# Side-chain substitutions in a minibinder against RimP

The starting design is a 63-residue minibinder that lies along an exposed strand of its target, the ribosome maturation factor RimP from Spirochaetota. All structures and binding effects described here are inferred by computation rather than observed.

Target sequence: MVNGGFMSFGKNPEEELEKRLTELGYSLVKLNIVHGKTRNKIEIIIYSSKGIKHSDCEKVSRMILDDPELDKLFGENYNLEVSSPGINRKLYTLREYMIFKDRPIEIALKSTGHPFIAKIRSVEGDKINLSNLKKNELIQVQLQEIQYAKLTDIKEA

Starting design: QEVKLKDFLDDDEDDEYAKKYPYAKILEVYEDDDDDDDERYASFIGIDKDGNYALGVLITRRR

Structure prediction before any mutation:
């Protein structure tokens, strides 16, 4: 079914945005589109292992506004937010664990409730491989075993 | 001088930004109207409900 005019079948705003972001050297952490009464609200969170400055967010916003395909995908009227993930961002999705590989996280499992510091080693299907930094010990968990996890830089002075 | 992020937005649907960043500081504001479209830009630092500090830009696009 064709929806109200010309549409590119199979085009996914997240997929198109991620392609463009990768070309600029960024990971897409989150794309959220909220359809409002008078305008859409587009939330984009980007990441780079080099860190994110305001100039990175500006560059991404310019790319979106100047790209006719992305601009049309977001509609005629929208608010656009491009932001960094933040220094203590909570992690909820497997994609986030893949993106933030090698960053320290504070994580607590539902079984014990005692937080520890880990690094993400890999994501295999629905399983997350972590290394406990104190013990240099590998552990494997699923998202549903996690009480919470968040980025941390506590020992960064 | 502090300017709340909701004050940058020019309609009554900006409640979601206020909920997302209960406190934000606008660093710069620009307008660009070279084309028939109006755009407003703000760069900001925000603190979300969990106390997470993030930085970003907010752009209002109208055609």

The binder's third strand forms the spine of the interface: Tyr53, Leu55, Val57, Ile59 and Arg61 make backbone hydrogen bonds with target Ile87, Ser84, Val82, Leu80 and Tyr78, respectively. On one flank, the binder's second strand meets the target helix bearing His54 and Arg62. On the other, its second helix and the following loop approach target Lys37, Glu43 and Glu81.

## 1. Thr60→Val

Binder Thr60, in the third strand, only grazes target Arg39, Tyr78 and Asn79. With valine in its place, predicted binding holds steady, and the starting design remains the running best. Valine packs against target Asn79. The two side chains have similar shapes, so the hydroxyl appears dispensable.

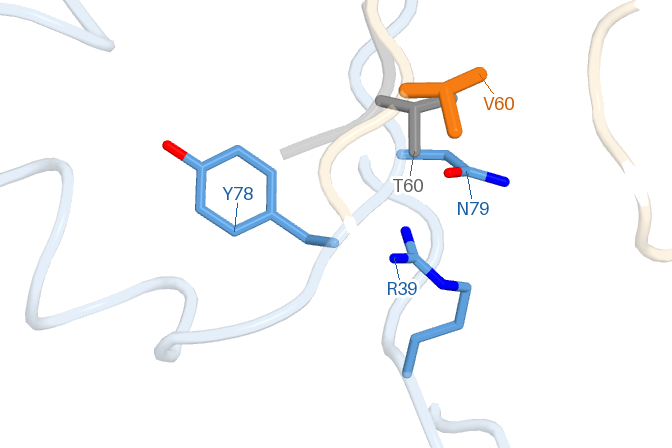
Thr60→Val beside target Arg39, Tyr78 and Asn79, with the old side chain gray, the new one orange and target residues blue. Throughout, dashed lines are the polar contacts of just the one model drawn; only those that persist from model to model count as bonds in the text.

## 2. Leu55→Ile

Binder Leu55 packs against target Ile52, Lys53, His54 and Ser84. Introducing isoleucine is predicted to leave binding intact, and the substitution is not kept. The backbone bonds and most of the packing survive, suggesting that either branched hydrophobic side chain fits.

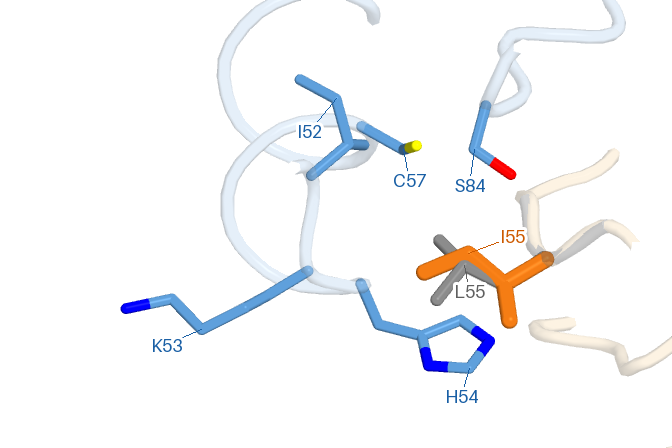
Leu55→Ile among target Ile52, Lys53, His54, Cys57 and Ser84.

## 3. Asp11→Glu, Tyr41→Trp and Gly56→Trp

Binder Asp11 (second helix) and Tyr41 (second strand) make no steady target contact, while Gly56 lies near target His54, Cys57, Val82 and Ser83. Relative to the running best, these substitutions seem to strongly disfavor complex formation in the model and are discarded. No reliable binding arrangement emerges. Tryptophan at position 56 could crowd the paired strands, although its effect is not isolated.

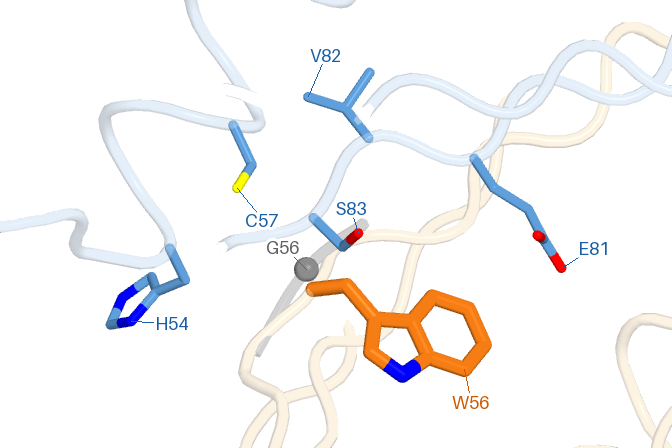
Gly56→Trp near target His54, Cys57, Glu81, Val82 and Ser83.

## 4. Lys20→His, Phe44→Leu and Ile59→Gln

Binder Lys20 forms salt bridges with target Glu43 and Glu81, Phe44 packs on Glu81, and Ile59 packs on Ser61, Leu65 and Leu80. With all three replaced, binding drops sharply, per the model, and the set is dropped. The binder cannot be placed with confidence. Losing a positive charge, an aromatic ring or a hydrophobic contact could each contribute.

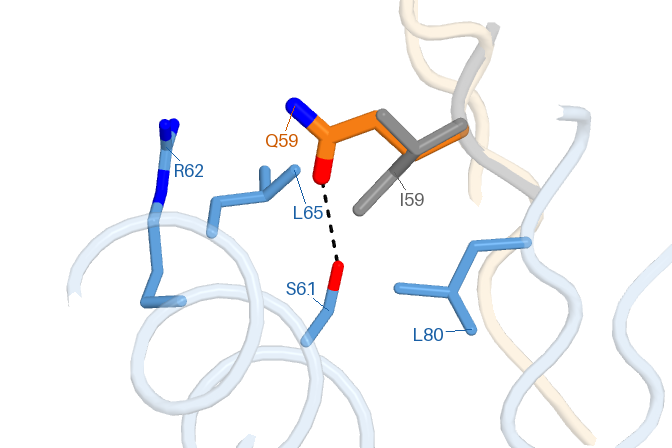
Ile59→Gln beside target Ser61, Arg62, Leu65 and Leu80.

## 5. Tyr17→Val, Leu55→Asp and Arg62→Lys

Binder Leu55 rests against target Ile52 to His54. Binder Tyr17 brushes target Lys41, Asn79 and Glu81, and binder Arg62 brushes target Arg39, Glu76 and Asn77. Introducing the three substitutions is expected to lower binding, so none is retained. Val17 now packs on target Glu81 and Lys62 on target Asn77, but Asp55 loses the packing on target Ile52, Lys53 and Ser84. Putting a short, charged group where leucine sat is a plausible cost.

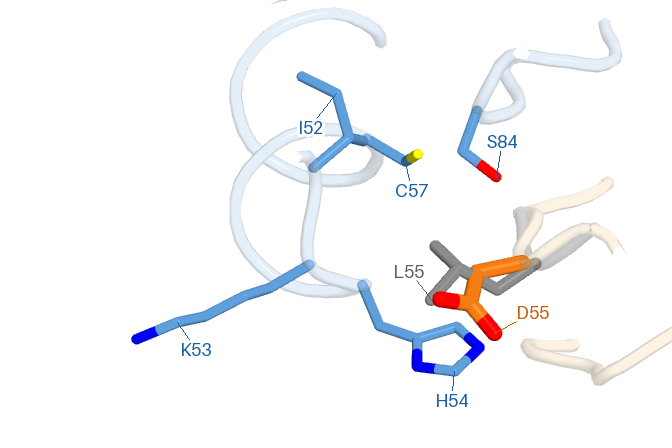
Leu55→Asp among target Ile52, Lys53, His54, Cys57 and Ser84.

## 6. Glu13→Asp

Binder Glu13, in the second helix, packs on target Lys37. Shortening it to aspartate seems to leave modelled complex formation unaffected, and the running best stands. A hydrogen bond to target Lys41 through the binder's backbone replaces the old contact, apparently an even exchange.

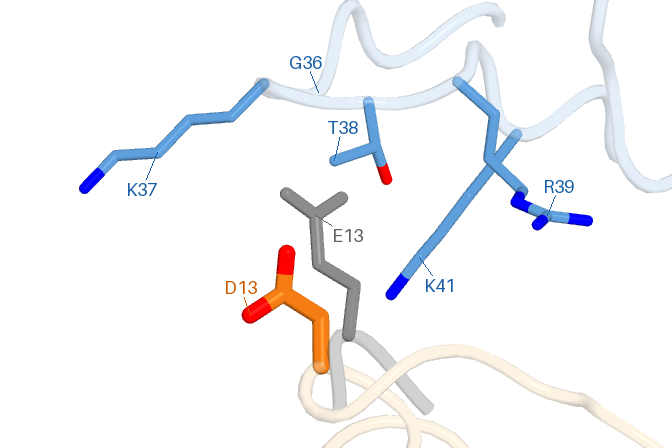
Glu13→Asp near target Lys37, Thr38, Arg39 and Lys41.

## 7. Glu16→Ala, Tyr17→Ile and Ala54→Asp

These binder residues touch the target only lightly: Glu16 at Val34 and Lys41, Tyr17 at Lys41, Asn79 and Glu81, and Ala54 at Ser84 and Gly86. With the substitutions, predicted binding drops, and they are set aside. No dependable model of the complex results, so contacts cannot identify the cause.

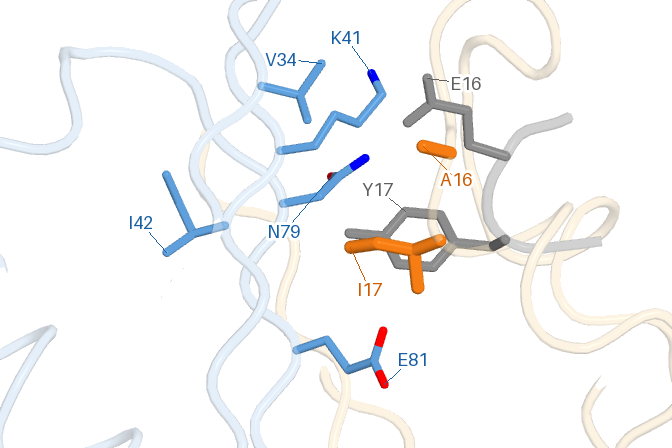
Tyr17→Ile and Glu16→Ala near target Val34, Lys41, Asn79 and Glu81.

## 8. Ala54→Leu

Binder Ala54, in the third strand, skims target Ser84 and Gly86. Introducing leucine is predicted to raise binding, and this design becomes the running best. Leu54 also reaches target Ser83, but its contacts remain faint and do not explain the gain. Leucine favors strands more than alanine does and may steady this segment.

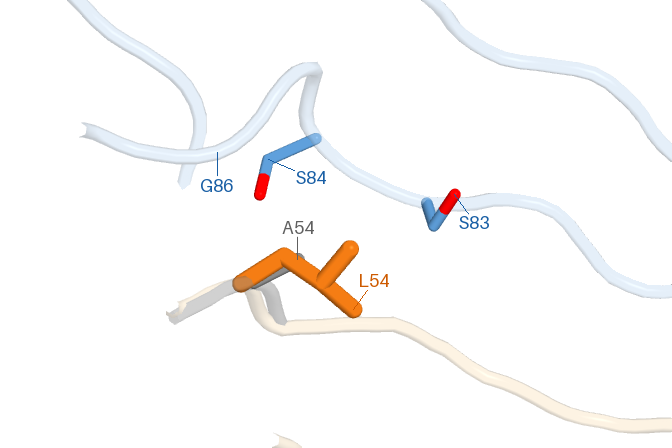
Ala54→Leu beside target Ser83, Ser84 and Gly86.

## 9. Glu13→Ala, Glu39→Lys and Arg61→Tyr

In the running best, binder Glu13 hydrogen-bonds to target Asn79, and binder Glu39 pairs with target Arg62. Binder Arg61 contacts target Leu65, Asp71 and Tyr78. The three substitutions seem to leave computed complex formation unaffected and are not kept. The salt bridges to target Arg62 and Asp71 from these positions vanish, while Tyr61 packs on target Asn77 and Tyr78. New hydrogen bonds from binder Tyr17 and Tyr30 to target Glu81 and Glu58 may compensate.

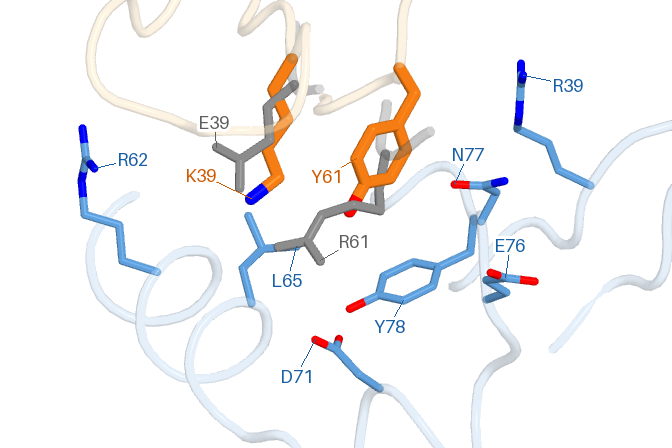
Arg61→Tyr and Glu39→Lys near target Arg62, Leu65, Asp71, Asn77 and Tyr78.

## 10. Tyr30→Arg, Asp32→Glu and Tyr53→Glu

Binder Tyr30 and Asp32, in the first strand, have no steady target contact, whereas Tyr53 packs on and pairs with target Ile87. With these substitutions, binding rises, per the model, and all three are carried forward. Arg30 forms a salt bridge with target Glu58, Glu32 makes no steady contact, and Glu53 preserves the contacts with target Ile87. Binder Arg61 loses its bonds to target Asp71 and Tyr78. The new charge pair is a likely benefit, though it is not tested alone.

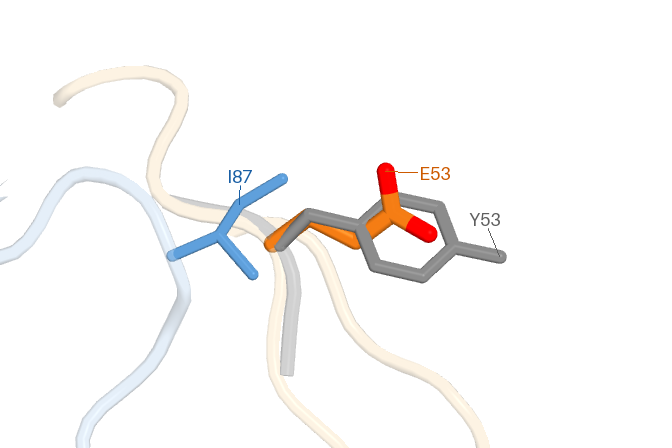
Tyr53→Glu beside target Ile87.

## 11. Ser43→Phe

Binder Ser43, in the second strand, packs on target His54. Introducing phenylalanine is expected to leave binding intact, and serine stays. The ring reaches target Glu58 as well, but binder Tyr41 loses its contacts with that residue, so the gain may be offset.

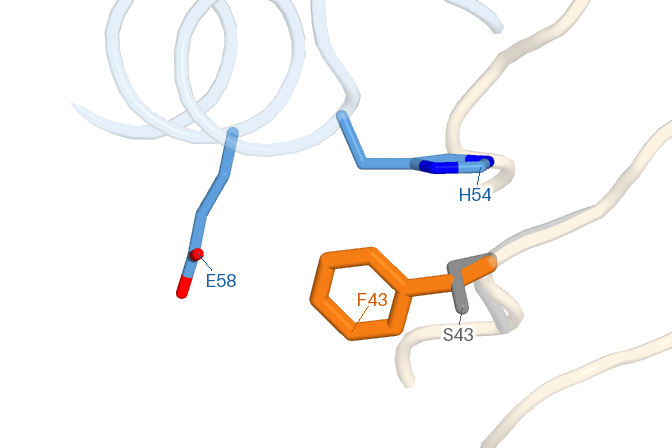
Ser43→Phe beside target His54 and Glu58.

## 12. Thr60→Val

Binder Thr60 now packs on target Asn79. Relative to the running best, valine seems to leave predicted complex formation unaffected and is not adopted. It only brushes target Arg39 and Asn79, while binder Arg61 regains its salt bridge with target Asp71. The hydroxyl again appears to matter little.

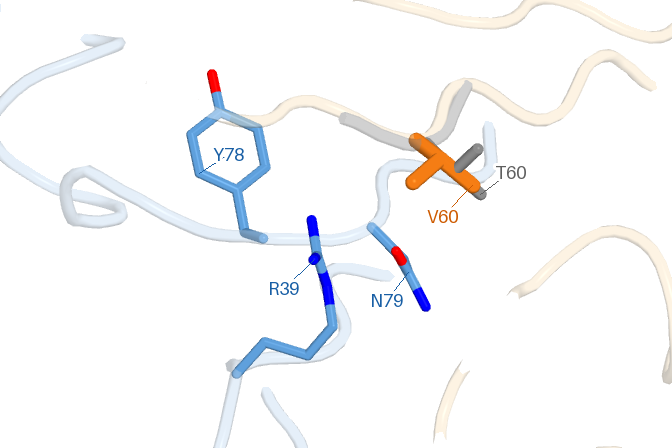
Thr60→Val near target Arg39, Tyr78 and Asn79.

## 13. Asp34→Glu, Ile47→Val and Leu55→Ile

Binder Asp34 (first strand) and Ile47 (second strand) lack steady target contacts, while Leu55 packs on target Lys53, His54 and Ser84. With the three substitutions, computed binding holds steady, and the running best is unchanged. Glu34 and Val47 remain out of contact. Ile55 trades packing on target Ser84 for Ile52 and keeps its backbone bonds, consistent with step 2.

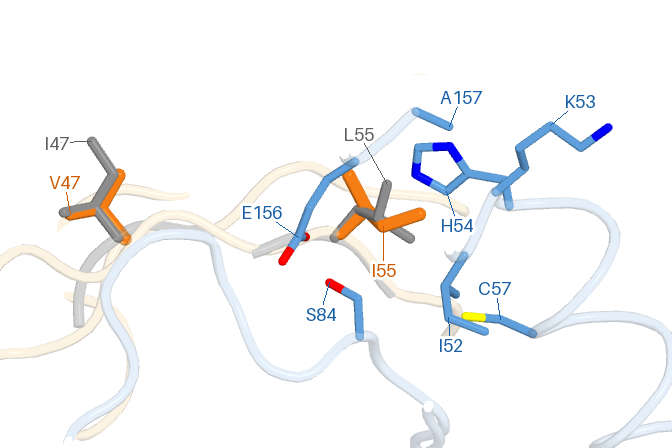
Leu55→Ile and Ile47→Val, with target Ile52, Lys53, His54, Ser84 and Ala157.

## 14. Ala18→Lys, Ile47→Val and Thr60→Val

Binder Ala18 (second helix) and Ile47 have no steady target contact, and Thr60 packs on target Asn79. Introducing this combination is predicted to raise binding, making it the running best. Val60 keeps the packing, and neither Lys18 nor Val47 engages the target. Elsewhere, binder Asp10 gains a hydrogen bond to target Thr38 and binder Glu13 a salt bridge to target Arg39. The benefit may come indirectly from a reseated helix. Lys18 is the only substitution not tried before, but it is not isolated.

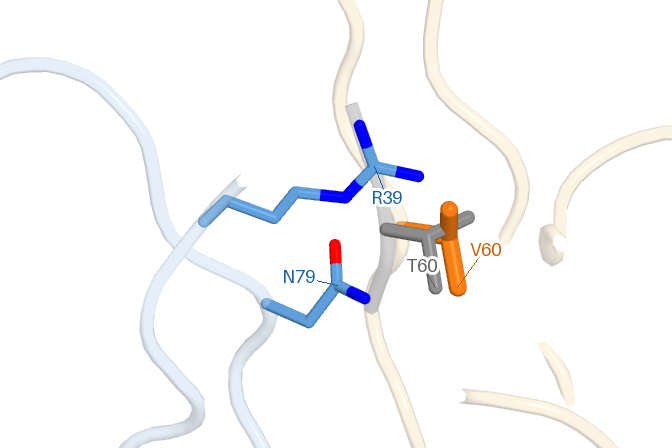
Thr60→Val beside target Arg39 and Asn79.

## 15. Ile45→Val, Leu55→Pro and Arg62→Lys

Binder Ile45 grazes target His54, Leu55 packs on target Ile52 to His54 and bonds with Ser84, and binder Arg62 lies near the like-charged target Arg39. The substitutions seem to strongly disfavor modelled complex formation and are discarded. The binder shifts, with Val45 packing on target His54 and Lys62 engaging target Asp71 and Tyr78. Pro55 loses its packing and its bonds to target Ser84. Proline lacks the amide hydrogen needed for strand pairing, making it the leading suspect, although Arg62→Lys appears both here and in step 5.

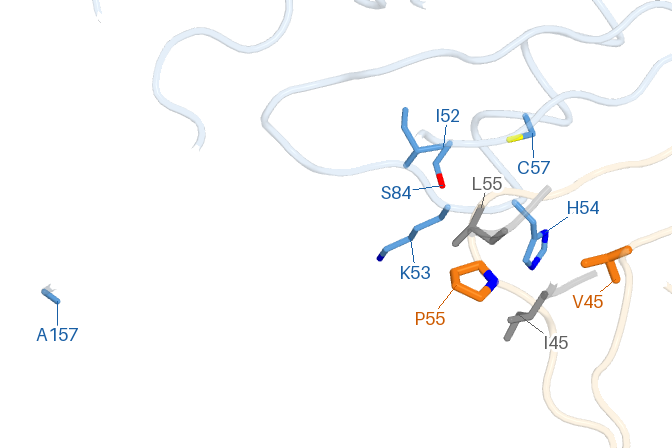
Leu55→Pro and Ile45→Val near target Ile52, Lys53, His54 and Ser84.

## 16. Tyr21→Arg

Binder Tyr21, in the loop after the second helix, both packs on and hydrogen-bonds to target Glu81. With arginine there, predicted binding drops, and tyrosine is retained. Arg21 forms a salt bridge with target Glu81, but the packing goes, as do the hydrogen bonds from binder Asp10 and Glu13 to target Thr38 and Asn79. The rigid ring probably provides a fit that charge alone cannot replace.

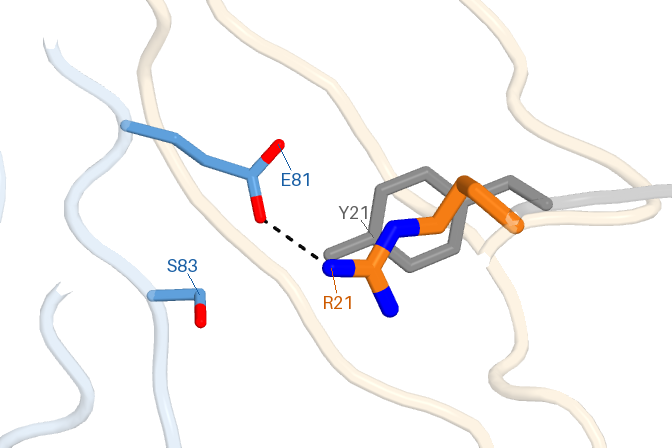
Tyr21→Arg beside target Glu81 and Ser83.

## 17. Asp12→Phe, Tyr41→Thr and Arg61→Tyr

Binder Asp12 forms a salt bridge with target Lys37, binder Tyr41 packs on target Glu58, and binder Arg61 on target Leu65. Introducing these substitutions is expected to lower binding greatly, and none is kept. Phe12 moves onto target Lys41 and Asn79, Thr41 merely grazes target Arg62, and Tyr61 turns to target Arg39 and Asn79. Binder Asp10 and Glu13 also lose their polar contacts. Because step 9 tolerates Tyr61, the other two substitutions are likelier causes.

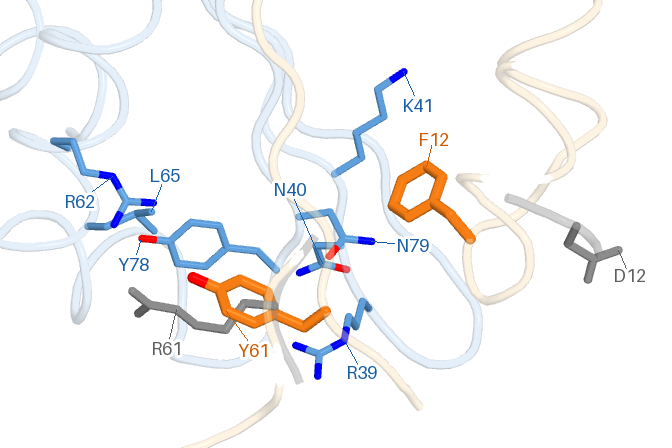
Arg61→Tyr and Asp12→Phe near target Arg39, Lys41, Leu65 and Asn79.

## 18. Lys20→Gln

Binder Lys20 bridges target Glu43 and Glu81 while lying close to the like-charged target Lys41. Relative to the running best, glutamine seems to strongly disfavor complex formation in the model and is not adopted. Gln20 makes only faint contact with target Glu43, and both salt bridges disappear. The positive charge probably outweighs any repulsion from target Lys41, which also fits the histidine variant of step 4.

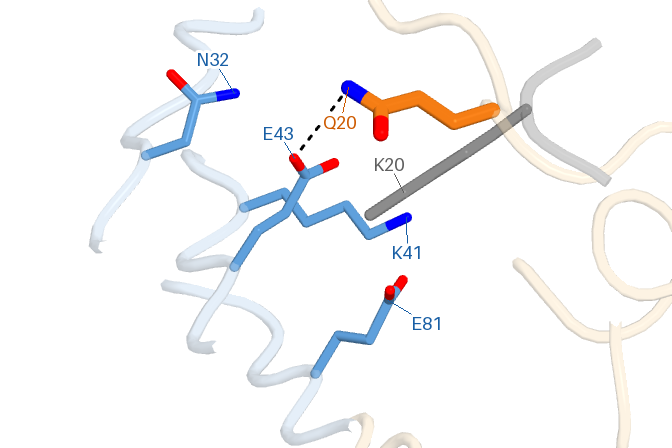
Lys20→Gln among target Asn32, Lys41, Glu43 and Glu81.

## The final design

The best design comes from step 14 and carries Ala18→Lys, Tyr30→Arg, Asp32→Glu, Ile47→Val, Tyr53→Glu, Ala54→Leu and Thr60→Val. It is predicted to bind far better than the start, with a confidently modelled interface.

Final design: QEVKLKDFLDDDEDDEYKKKYPYAKILEVREEDDDDDDERYASFIGVDKDGNELLGVLIVRRR

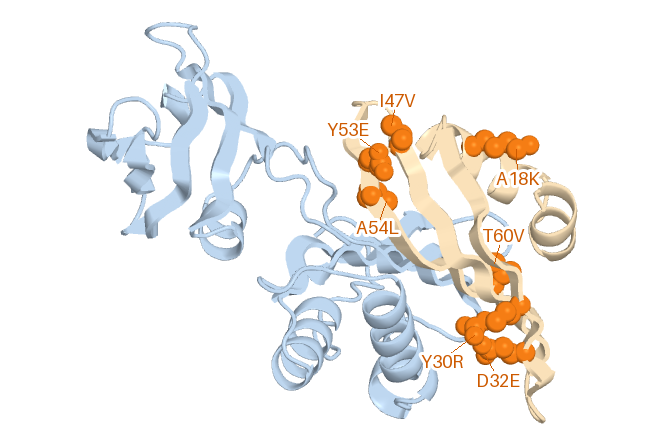
The final complex, with the target pale blue, the binder pale orange and side chains that differ from the start as orange spheres.

## What RimP wants from a binder

The predictions favor an unbroken binder strand paired with target Leu80, Val82, Ser84 and Ile87, with binder Asn52 bonding to the backbone of target Pro85 and Ile87 to Arg89. Along this strand they favor leucine over alanine at 54 and leucine or isoleucine at 55, while threonine and valine both serve at 60. Binder Val57 and Ile59 supply hydrophobic packing against target Cys57 and Leu65.

Beside the strand, the clearest preferences are a positive side chain at binder position 20, facing target Glu43 and Glu81, and tyrosine at 21 against Glu81. Evidence from combined substitutions also supports binder Arg30 opposite target Glu58 and acidic binder residues facing the target's basic loop from Lys37 to Arg39.

The predictions argue against neutralizing binder Lys20 or exchanging Tyr21 for arginine. Less certainly, since these changes come only in combinations, they disfavor proline or aspartate at binder position 55, a bulky residue at 56 and a polar one at 59.